Substitutions in an antibody Fv against the RimO TRAM domain

The target is the TRAM domain of the ribosomal protein uS12 methylthiotransferase RimO from Bordetella bronchiseptica.

Target sequence: STRVGREIDVLIDSVDEEGAVGRSSADAPEIDGCVYVDSEQPLKAGDMVRVRVTDSDEYDLWGERIA

Starting Fv, numbered sequentially along each chain: VH: QVQLVQSGAEVKKPGSSVKVSCKASGGPLKHQSIGWVRQAPGQGLEWVGSVIVLYGTTNYARKFQGRVTITADKSSNIAYMELTSLRFEDTAVYYCARGRNYYNYDTGNPGYQLFAVWGQGTTVTVSS VL: QSALTQPPSASGSPGQSVTISCTGTYNDPVNLDSLSWYQQHAGKVPKLMIFEASNRASGVPDRFSGSKSGNTASLTVSGLQAEDEADYYCSSNEESTGNVVFGGGTKLTVL

Folding the sequences together gives this model.
Amino acid sequence: STRVGREIDVLIDSVDEEGAVGRSSADAPEIDGCVYVDSEQPLKAGDMVRVRVTDSDEYDLWGERIA
Amino acid sequence: QVQLVQSGAEVKKPGSSVKVSCKASGGPLKHQSIGWVRQAPGQGLEWVGSVIVLYGTTNYARKFQGRVTITADKSSNIAYMELTSLRFEDTAVYYCARGRNYYNYDTGNPGYQLFAVWGQGTTVTVSS
Amino acid sequence: QSALTQPPSASGSPGQSVTISCTGTYNDPVNLDSLSWYQQHAGKVPKLMIFEASNRASGVPDRFSGSKSGNTASLTVSGLQAEDEADYYCSSNEESTGNVVFGGGTKLTVL
């Protein structure tokens, strides 16, 4: 939860009916789990998006696309 | 694999209330939206309302506004739909379904919803 | 009446292709980019087939495809099989409210 509110760049790895999953860019190397990304608009694998973190657990982050 | 298991069938009188539960297993509910969709006998699917579980934000179909309350308990992984002032036309199968959990912090608008996983349905019969 | 209009029925013979339309109204616009399609066999729960207009849900055969053009989304079922006989619903959100809308459903008969 100390990561909530951070803005990070996320490369989208995959999208399915459960949502989009990506990984953080090199400018956030301490994040080594998945980033689950919500977006108002569809995403696709290979998209690079800016994400505001909304929740976290031991390994993974959840966030919403802001750009 | 997340699954949704709903409470059992209900027979209710007009004017009464019903509360249907929807328990998620196989993963936490807090990153999900839970929608409620009903289907009257021989009819199509009709959205009742949804909750964005992380924030408790609800959205209700216009025809149910004022009669429906949708809640979710993140700690127990159970969502609820309560429908009051029951009428004969409320007789239907009520499904819970989960999908993407989206909420735009900056605008306060819900994102789109799709229903990837469905509960088995709860038959609610309103008869005198 | 729904902001999404589907034909009440469609039919085809085994091996053929059938396309089911889902048309938005201009007065109550819906977001076709987020449109989904659901299959429901008689007496069964609905199953998500297509999301975001054209993406197949996990486990859905590639003979099910979705598309959109203008104000109309389409579900195409190619190589029809007997088990494709079911009701099909489109769904999306009203742009103004975010409220979910379902089309009225299309009963697909395999002849």

All structures and binding changes here are computed predictions, not measurements.

Round 1 is VH Q32Y/Y112I. Q32 in CDR-H1 has no steady target contact, and Y112 in CDR-H3 grazes target S39 and E40. The variant is predicted to be far better able to bind, and becomes the template. Y32 hydrogen-bonds to target E18 while I112 makes no lasting contact. A hydroxyl reaching a carboxylate is a plausible gain, though neither substitution is tested alone.

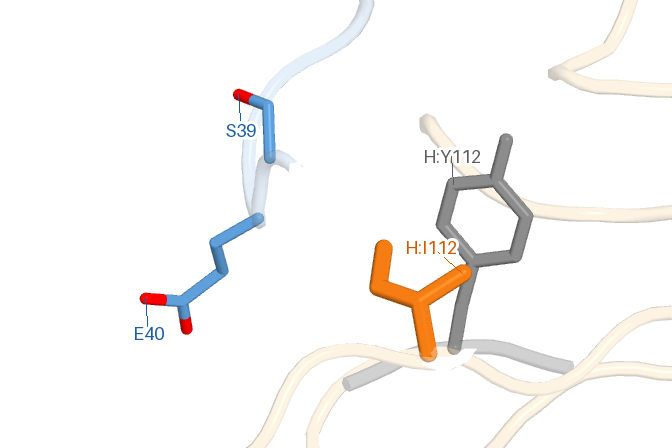
VH Y112I near target S39 and E40, with the old side chain gray, the new one orange and target residues blue. Throughout, dashed lines are the polar contacts of just the one model drawn; a bond that most other predictions lack is treated as absent in the text.

Round 2 tries VH K30N/R100L/Y102R with VL S58Y. K30 salt-bridges to target D55. In CDR-H3, R100 lies against target E17 to G19, and Y102 against S39 and E40. S58 in CDR-L2 hydrogen-bonds to target E17. Relative to the template, the predicted association weakens greatly. No reliable pose emerges, though removing two positive charges beside acidic residues may contribute.

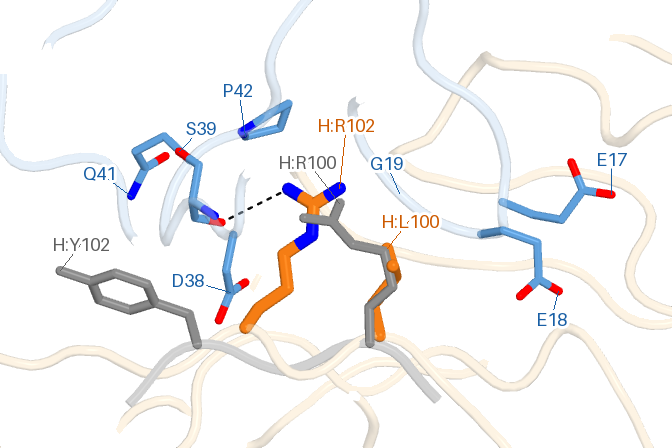
VH R100L/Y102R with target E17 to G19, D38 and S39.

Round 3 is VH L54P/Y102W/I112Y. L54 in CDR-H2 rests on target T54, Y102 covers target S39 and E40, and I112 has no steady partner. Here's what this does: it lowers predicted affinity sharply. W102 extends to target D38 and Y112 brushes E40, but P54 loses contact and VH H31 loses its hydrogen bonds to target D55 and W62. Proline may disturb the neighboring loops.

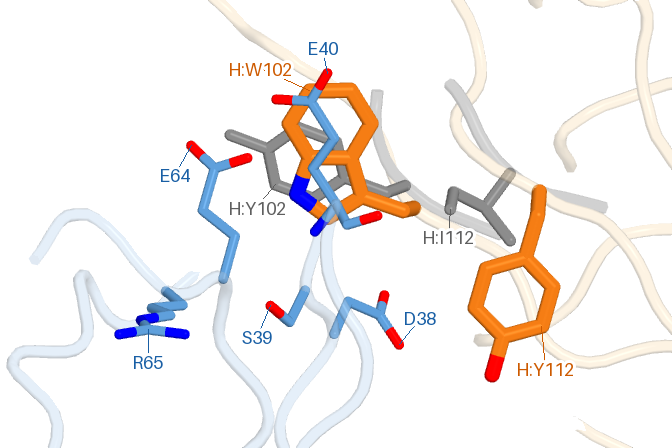
VH Y102W/I112Y with target D38, S39 and E40.

Round 4 combines VH H31I/R98H/Y102R with VL E52Y. H31 hydrogen-bonds to target D55 and W62, R98 salt-bridges to E18, Y102 covers S39 and E40, and E52 in CDR-L2 touches P42. So here's the deal: the variant is predicted to bind much worse. R102 gains a salt bridge to target D38 and Y52 reaches V15, but I31 only leans on W62 and H98 hardly reaches E18. The lost polar contacts seem to outweigh the gains.

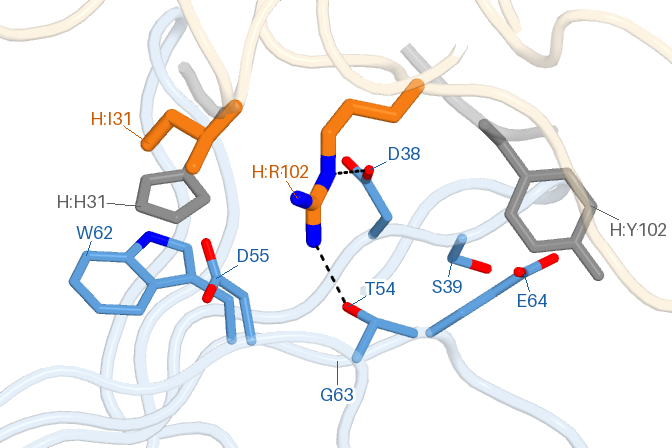
VH Y102R/H31I with target D38, S39, D55 and W62.

Round 5 stays in CDR-H3 with VH P110T/Q113H/L114I. Only L114 has a steady contact, against target E17. This variant is expected to be better able to bind, and is carried forward. I114 keeps that contact, H113 skims target S39 and E40, and T110 stays clear. VH Y103 gains a backbone hydrogen bond with target E40, and VH N104 bonds to Q41, so the loop may simply sit better.

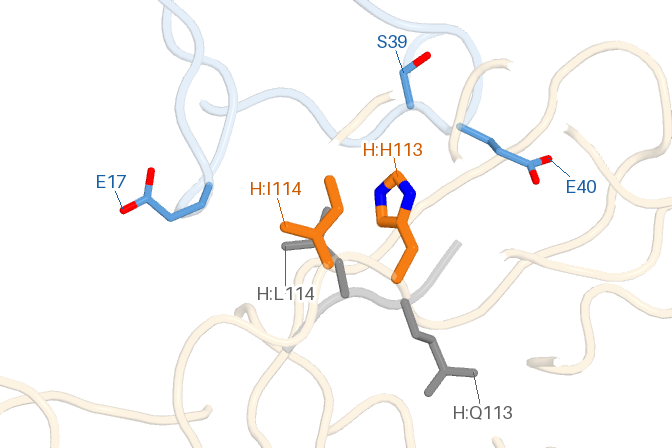
VH Q113H/L114I with target E17, S39 and E40.

Round 6 pairs VH Y55V with VL S34R. Y55 in CDR-H2 lightly touches target T54 and E64, and S34 in CDR-L1 grazes E40. The modelled association is much weaker than the template's. V55 falls out of contact, and R34 lies against target E40 without forming a salt bridge. VH N101 and VL N31 also lose packing, suggesting a poorer fit.

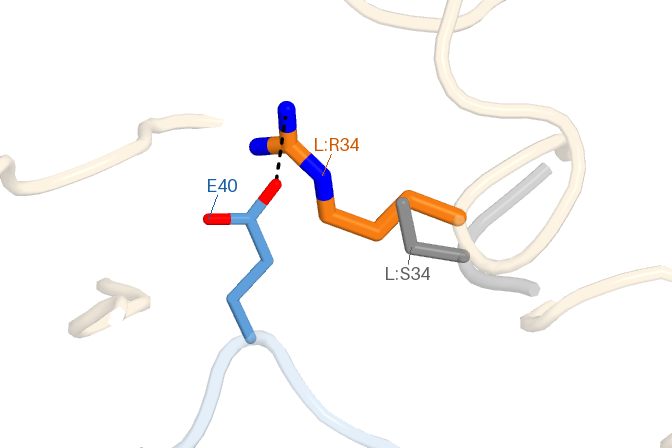
VL S34R beside target E40.

Round 7 is VH Y103H/I114V. Y103 has its backbone bond with target E40 and rests on E64, while I114 rests on E17. Here's what happens: predicted affinity stays about the same, and the template is kept. Both replacements preserve these contacts, probably because a backbone bond and modest packing tolerate smaller, similar side chains.

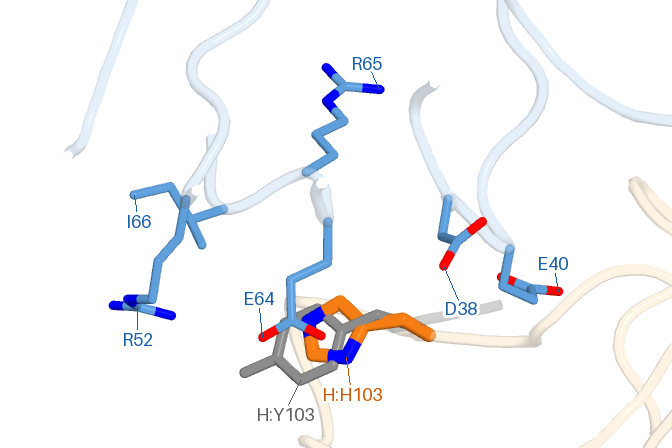
VH Y103H with target E40 and E64.

Round 8 tries VH L54E with VL F51W. L54 now sits against target D55, and framework residue F51 against D16 and E17. The deal here is far worse predicted binding. W51 adds target V15, but E54 puts a negative charge beside D55, and VH H31 stops packing there. Repulsion is a likely contributor.

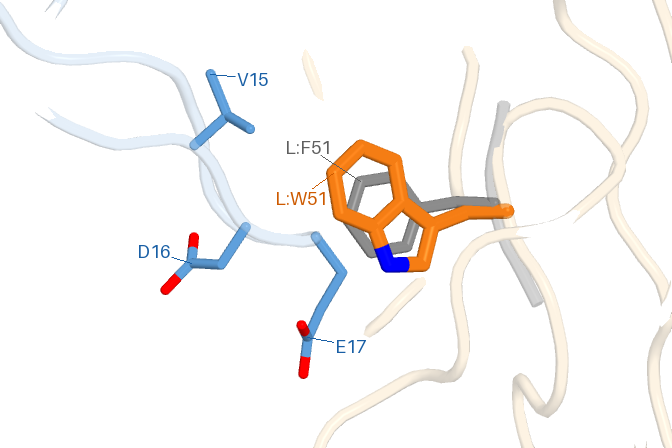
VL F51W with target V15, D16 and E17.

Round 9 is VH L54I/N101W/Y105R/I112Y. L54 touches target D55, N101 touches D38, Y105 touches Q41, R65 and I66, and I112 has no steady contact. The variant is predicted to bind better, and takes over as the template. I54 keeps its contact, W101 only grazes D38, and the restored Y112 stays clear. R105 rests on target I66, close to the like-charged R52. The benefit may be indirect, since VH R100 gains a salt bridge to target D38 and VH Y55 a hydrogen bond to T54.

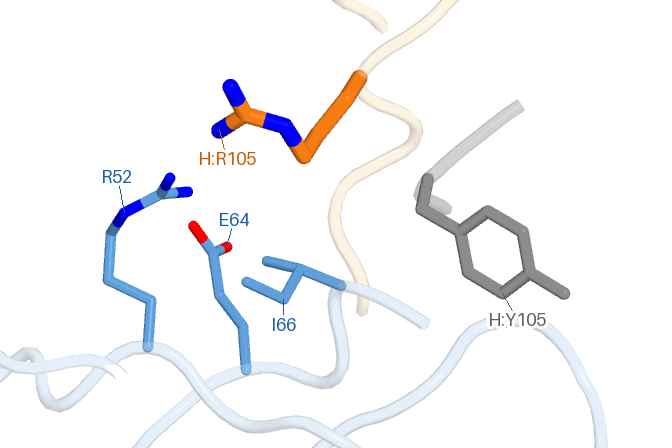
VH Y105R with target R52, E64 and I66.

Round 10 combines VH Y32D/R100L with VL N55R/S58R. Y32 bonds to target E18, R100 pairs with D38, N55 in CDR-L2 brushes V15, and S58 bonds to E17. Compared with the template, the computed association weakens sharply, and the pose is uncertain. Aspartate near target E18 would plausibly be repelled, and leucine cannot form a salt bridge.

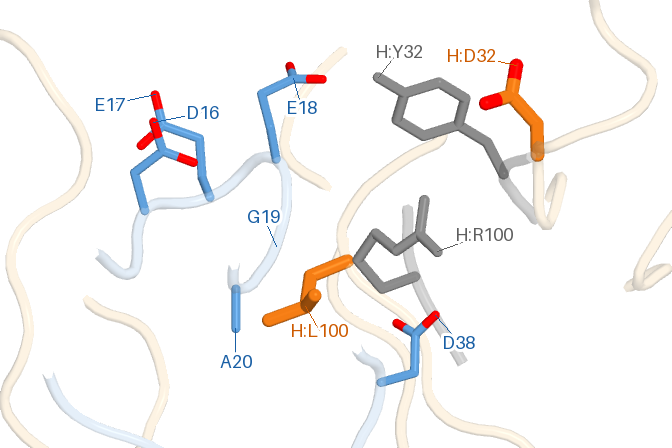
VH R100L/Y32D with target E18 and D38.

Round 11 is VH Y102E/I114F. Y102 covers target S39 and E40, and I114 touches E17. Here's the modelled effect: affinity drops steeply. With no dependable pose, I can only infer that glutamate suits this acidic loop poorly or that phenylalanine crowds target E17.

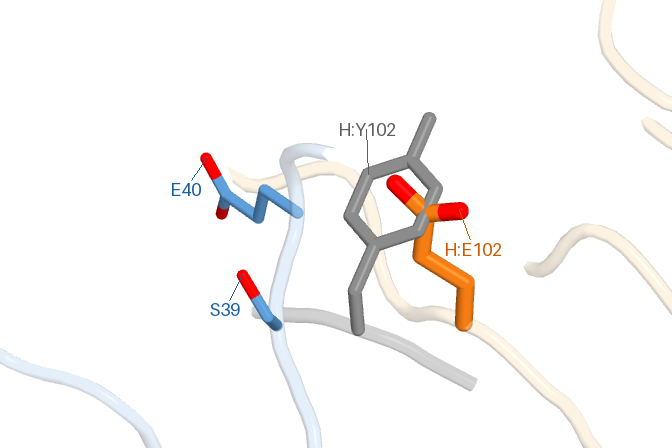
VH Y102E with target S39 and E40.

Round 12 pairs VH H31L with VL F51S. H31 bonds to target D55 and leans on W62, while F51 spans V15 to E17. So the prediction is that it binds much worse, with no convincing pose. Leucine cannot supply histidine's hydrogen bond, and serine likely leaves the ring's space empty.

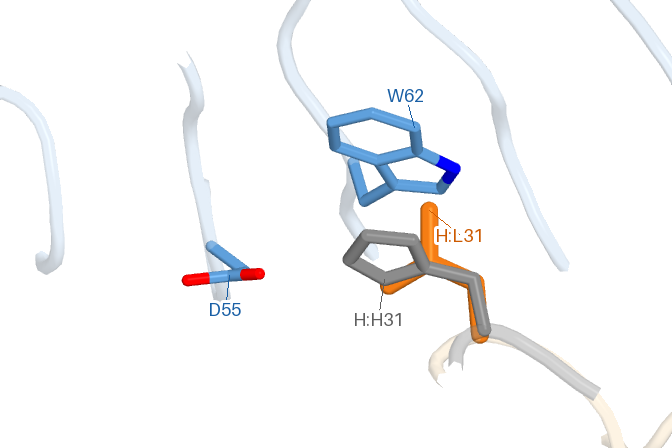
VH H31L with target D55 and W62.

Round 13 is VH H31M/Y55H/N104F. The old residues hydrogen-bond to target D55, T54 and E40, respectively. This variant is expected to be far less able to bind. The model cannot place it confidently, but methionine and phenylalanine lack side-chain donors for the two carboxylates, which may matter.

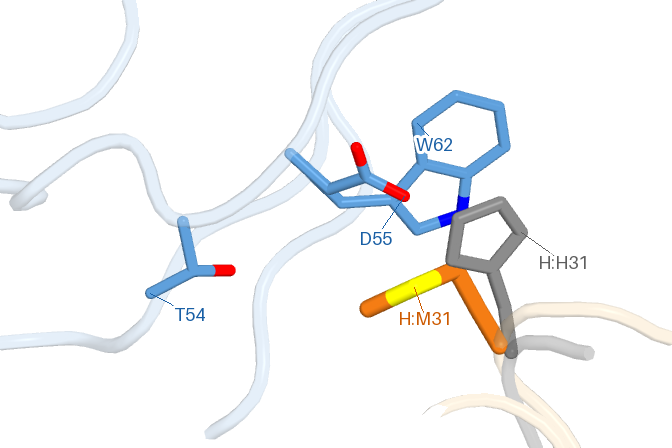
VH H31M with target T54, D55 and W62.

Round 14 tries VH I54K/R98N/W101K with VL F51K. I54 touches target D55, R98 pairs with E18, W101 grazes D38, and F51 spans V15 to E17. Against the template, the predicted association is greatly weakened, without a trustworthy pose. The added lysines apparently cannot replace an established salt bridge and nonpolar packing, even on an acidic target.

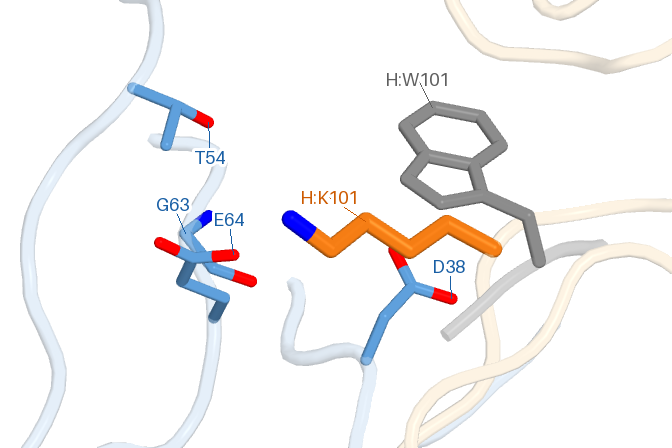
VH W101K with target D38, T54 and E64.

Round 15 is VH N104S with VL S58L. N104 bonds to target E40, and S58 to E17 through both backbone and side chain. Here's what that does: it cuts predicted affinity heavily. S104 hardly reaches E40, L58 keeps only the backbone bond, and VH Y55 loses its bond to target T54. Side-chain reach and hydrogen bonding both seem to count.

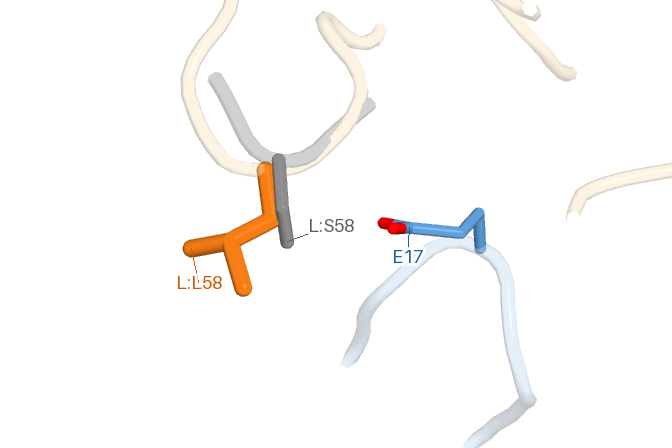
VL S58L beside target E17.

Round 16 pairs VH I54K with VL N31Y. I54 rests on target D55, and N31 in CDR-L1 skims E40. The upshot is much worse modelled binding. K54 finds a salt bridge with target E64, but the pose shifts, Y31 has no steady contact, and VH Y55 and N104 lose their hydrogen bonds. The new ion pair may come at the expense of the overall fit.

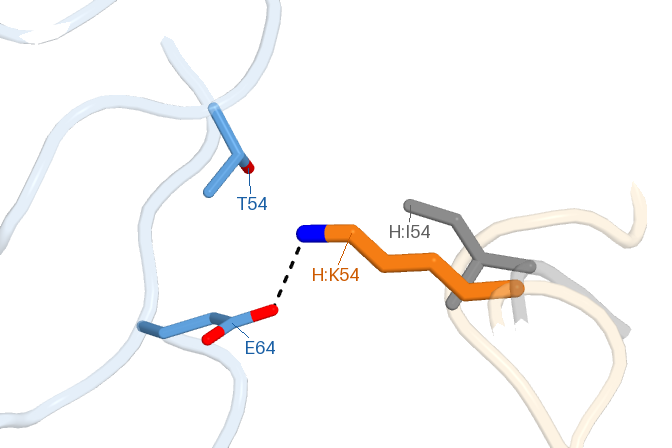
VH I54K with target T54 and E64.

Round 17 is VH Y102R/N104K/R105W. Y102 covers target S39 and E40, N104 bonds to E40, and R105 rests on I66 near R52. The variant is predicted to be far less able to bind. R102 bonds to the target backbone at S39 and E40, and W105 keeps the I66 contact without the charge clash. However, K104 only packs against E40, and VH Y55 loses target T54. Those losses may contribute, but the contacts don't fully explain so large a drop.

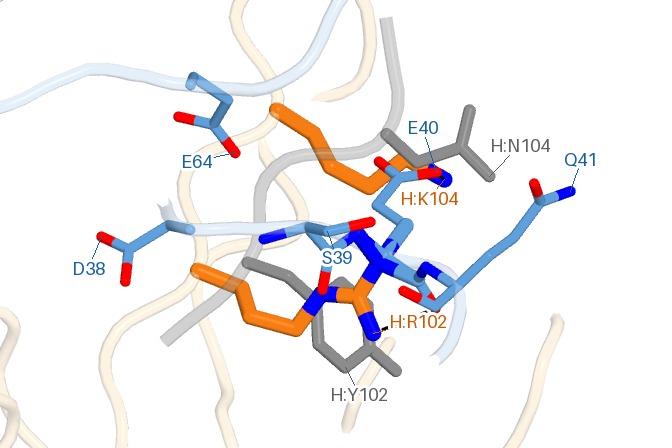
VH Y102R/N104K with target D38, S39 and E40.

The best design comes from round 9 and carries VH Q32Y/L54I/N101W/Y105R/P110T/Q113H/L114I. It has a confidently modelled interface and is predicted to bind far better than the starting Fv.

Final sequence: VH: QVQLVQSGAEVKKPGSSVKVSCKASGGPLKHYSIGWVRQAPGQGLEWVGSVIVIYGTTNYARKFQGRVTITADKSSNIAYMELTSLRFEDTAVYYCARGRWYYNRDTGNTGYHIFAVWGQGTTVTVSS VL: QSALTQPPSASGSPGQSVTISCTGTYNDPVNLDSLSWYQQHAGKVPKLMIFEASNRASGVPDRFSGSKSGNTASLTVSGLQAEDEADYYCSSNEESTGNVVFGGGTKLTVL

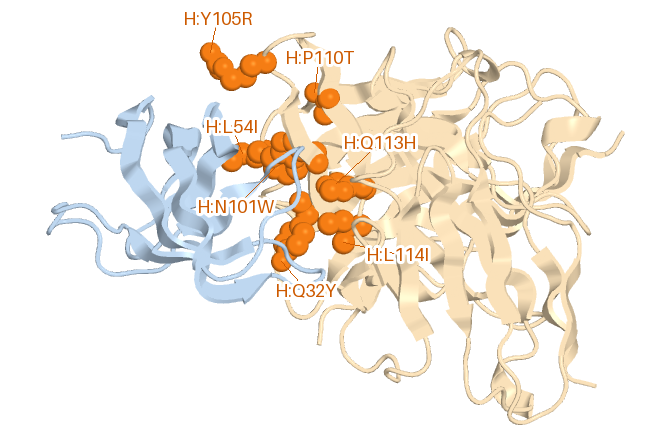
The final complex, with the target pale blue, the binder pale orange and side chains that differ from the start as orange spheres.

For this target, the predictions favor well-placed partners for its acidic residues, though every round changes several positions, so individual roles are inferred. Target D55 takes a positive charge from VH K30 and a hydrogen bond from VH H31. Target E18 takes the same pairing from VH R98 and Y32, and target D38 pairs with VH R100. Neutral donors at VL S58, VH N104 and VH Y55 serve target E17, E40 and T54, respectively.

Around these, the predictions favor phenylalanine at VL 51 over target V15 to E17, tyrosine at VH 102 over target S39 and E40, and branched aliphatic side chains at VH 54 and 114. VH 103 tolerates tyrosine or histidine. They argue against putting carboxylates beside the target's own, swapping hydrogen-bond donors for hydrophobic groups, or trading established packing for extra lysines and arginines.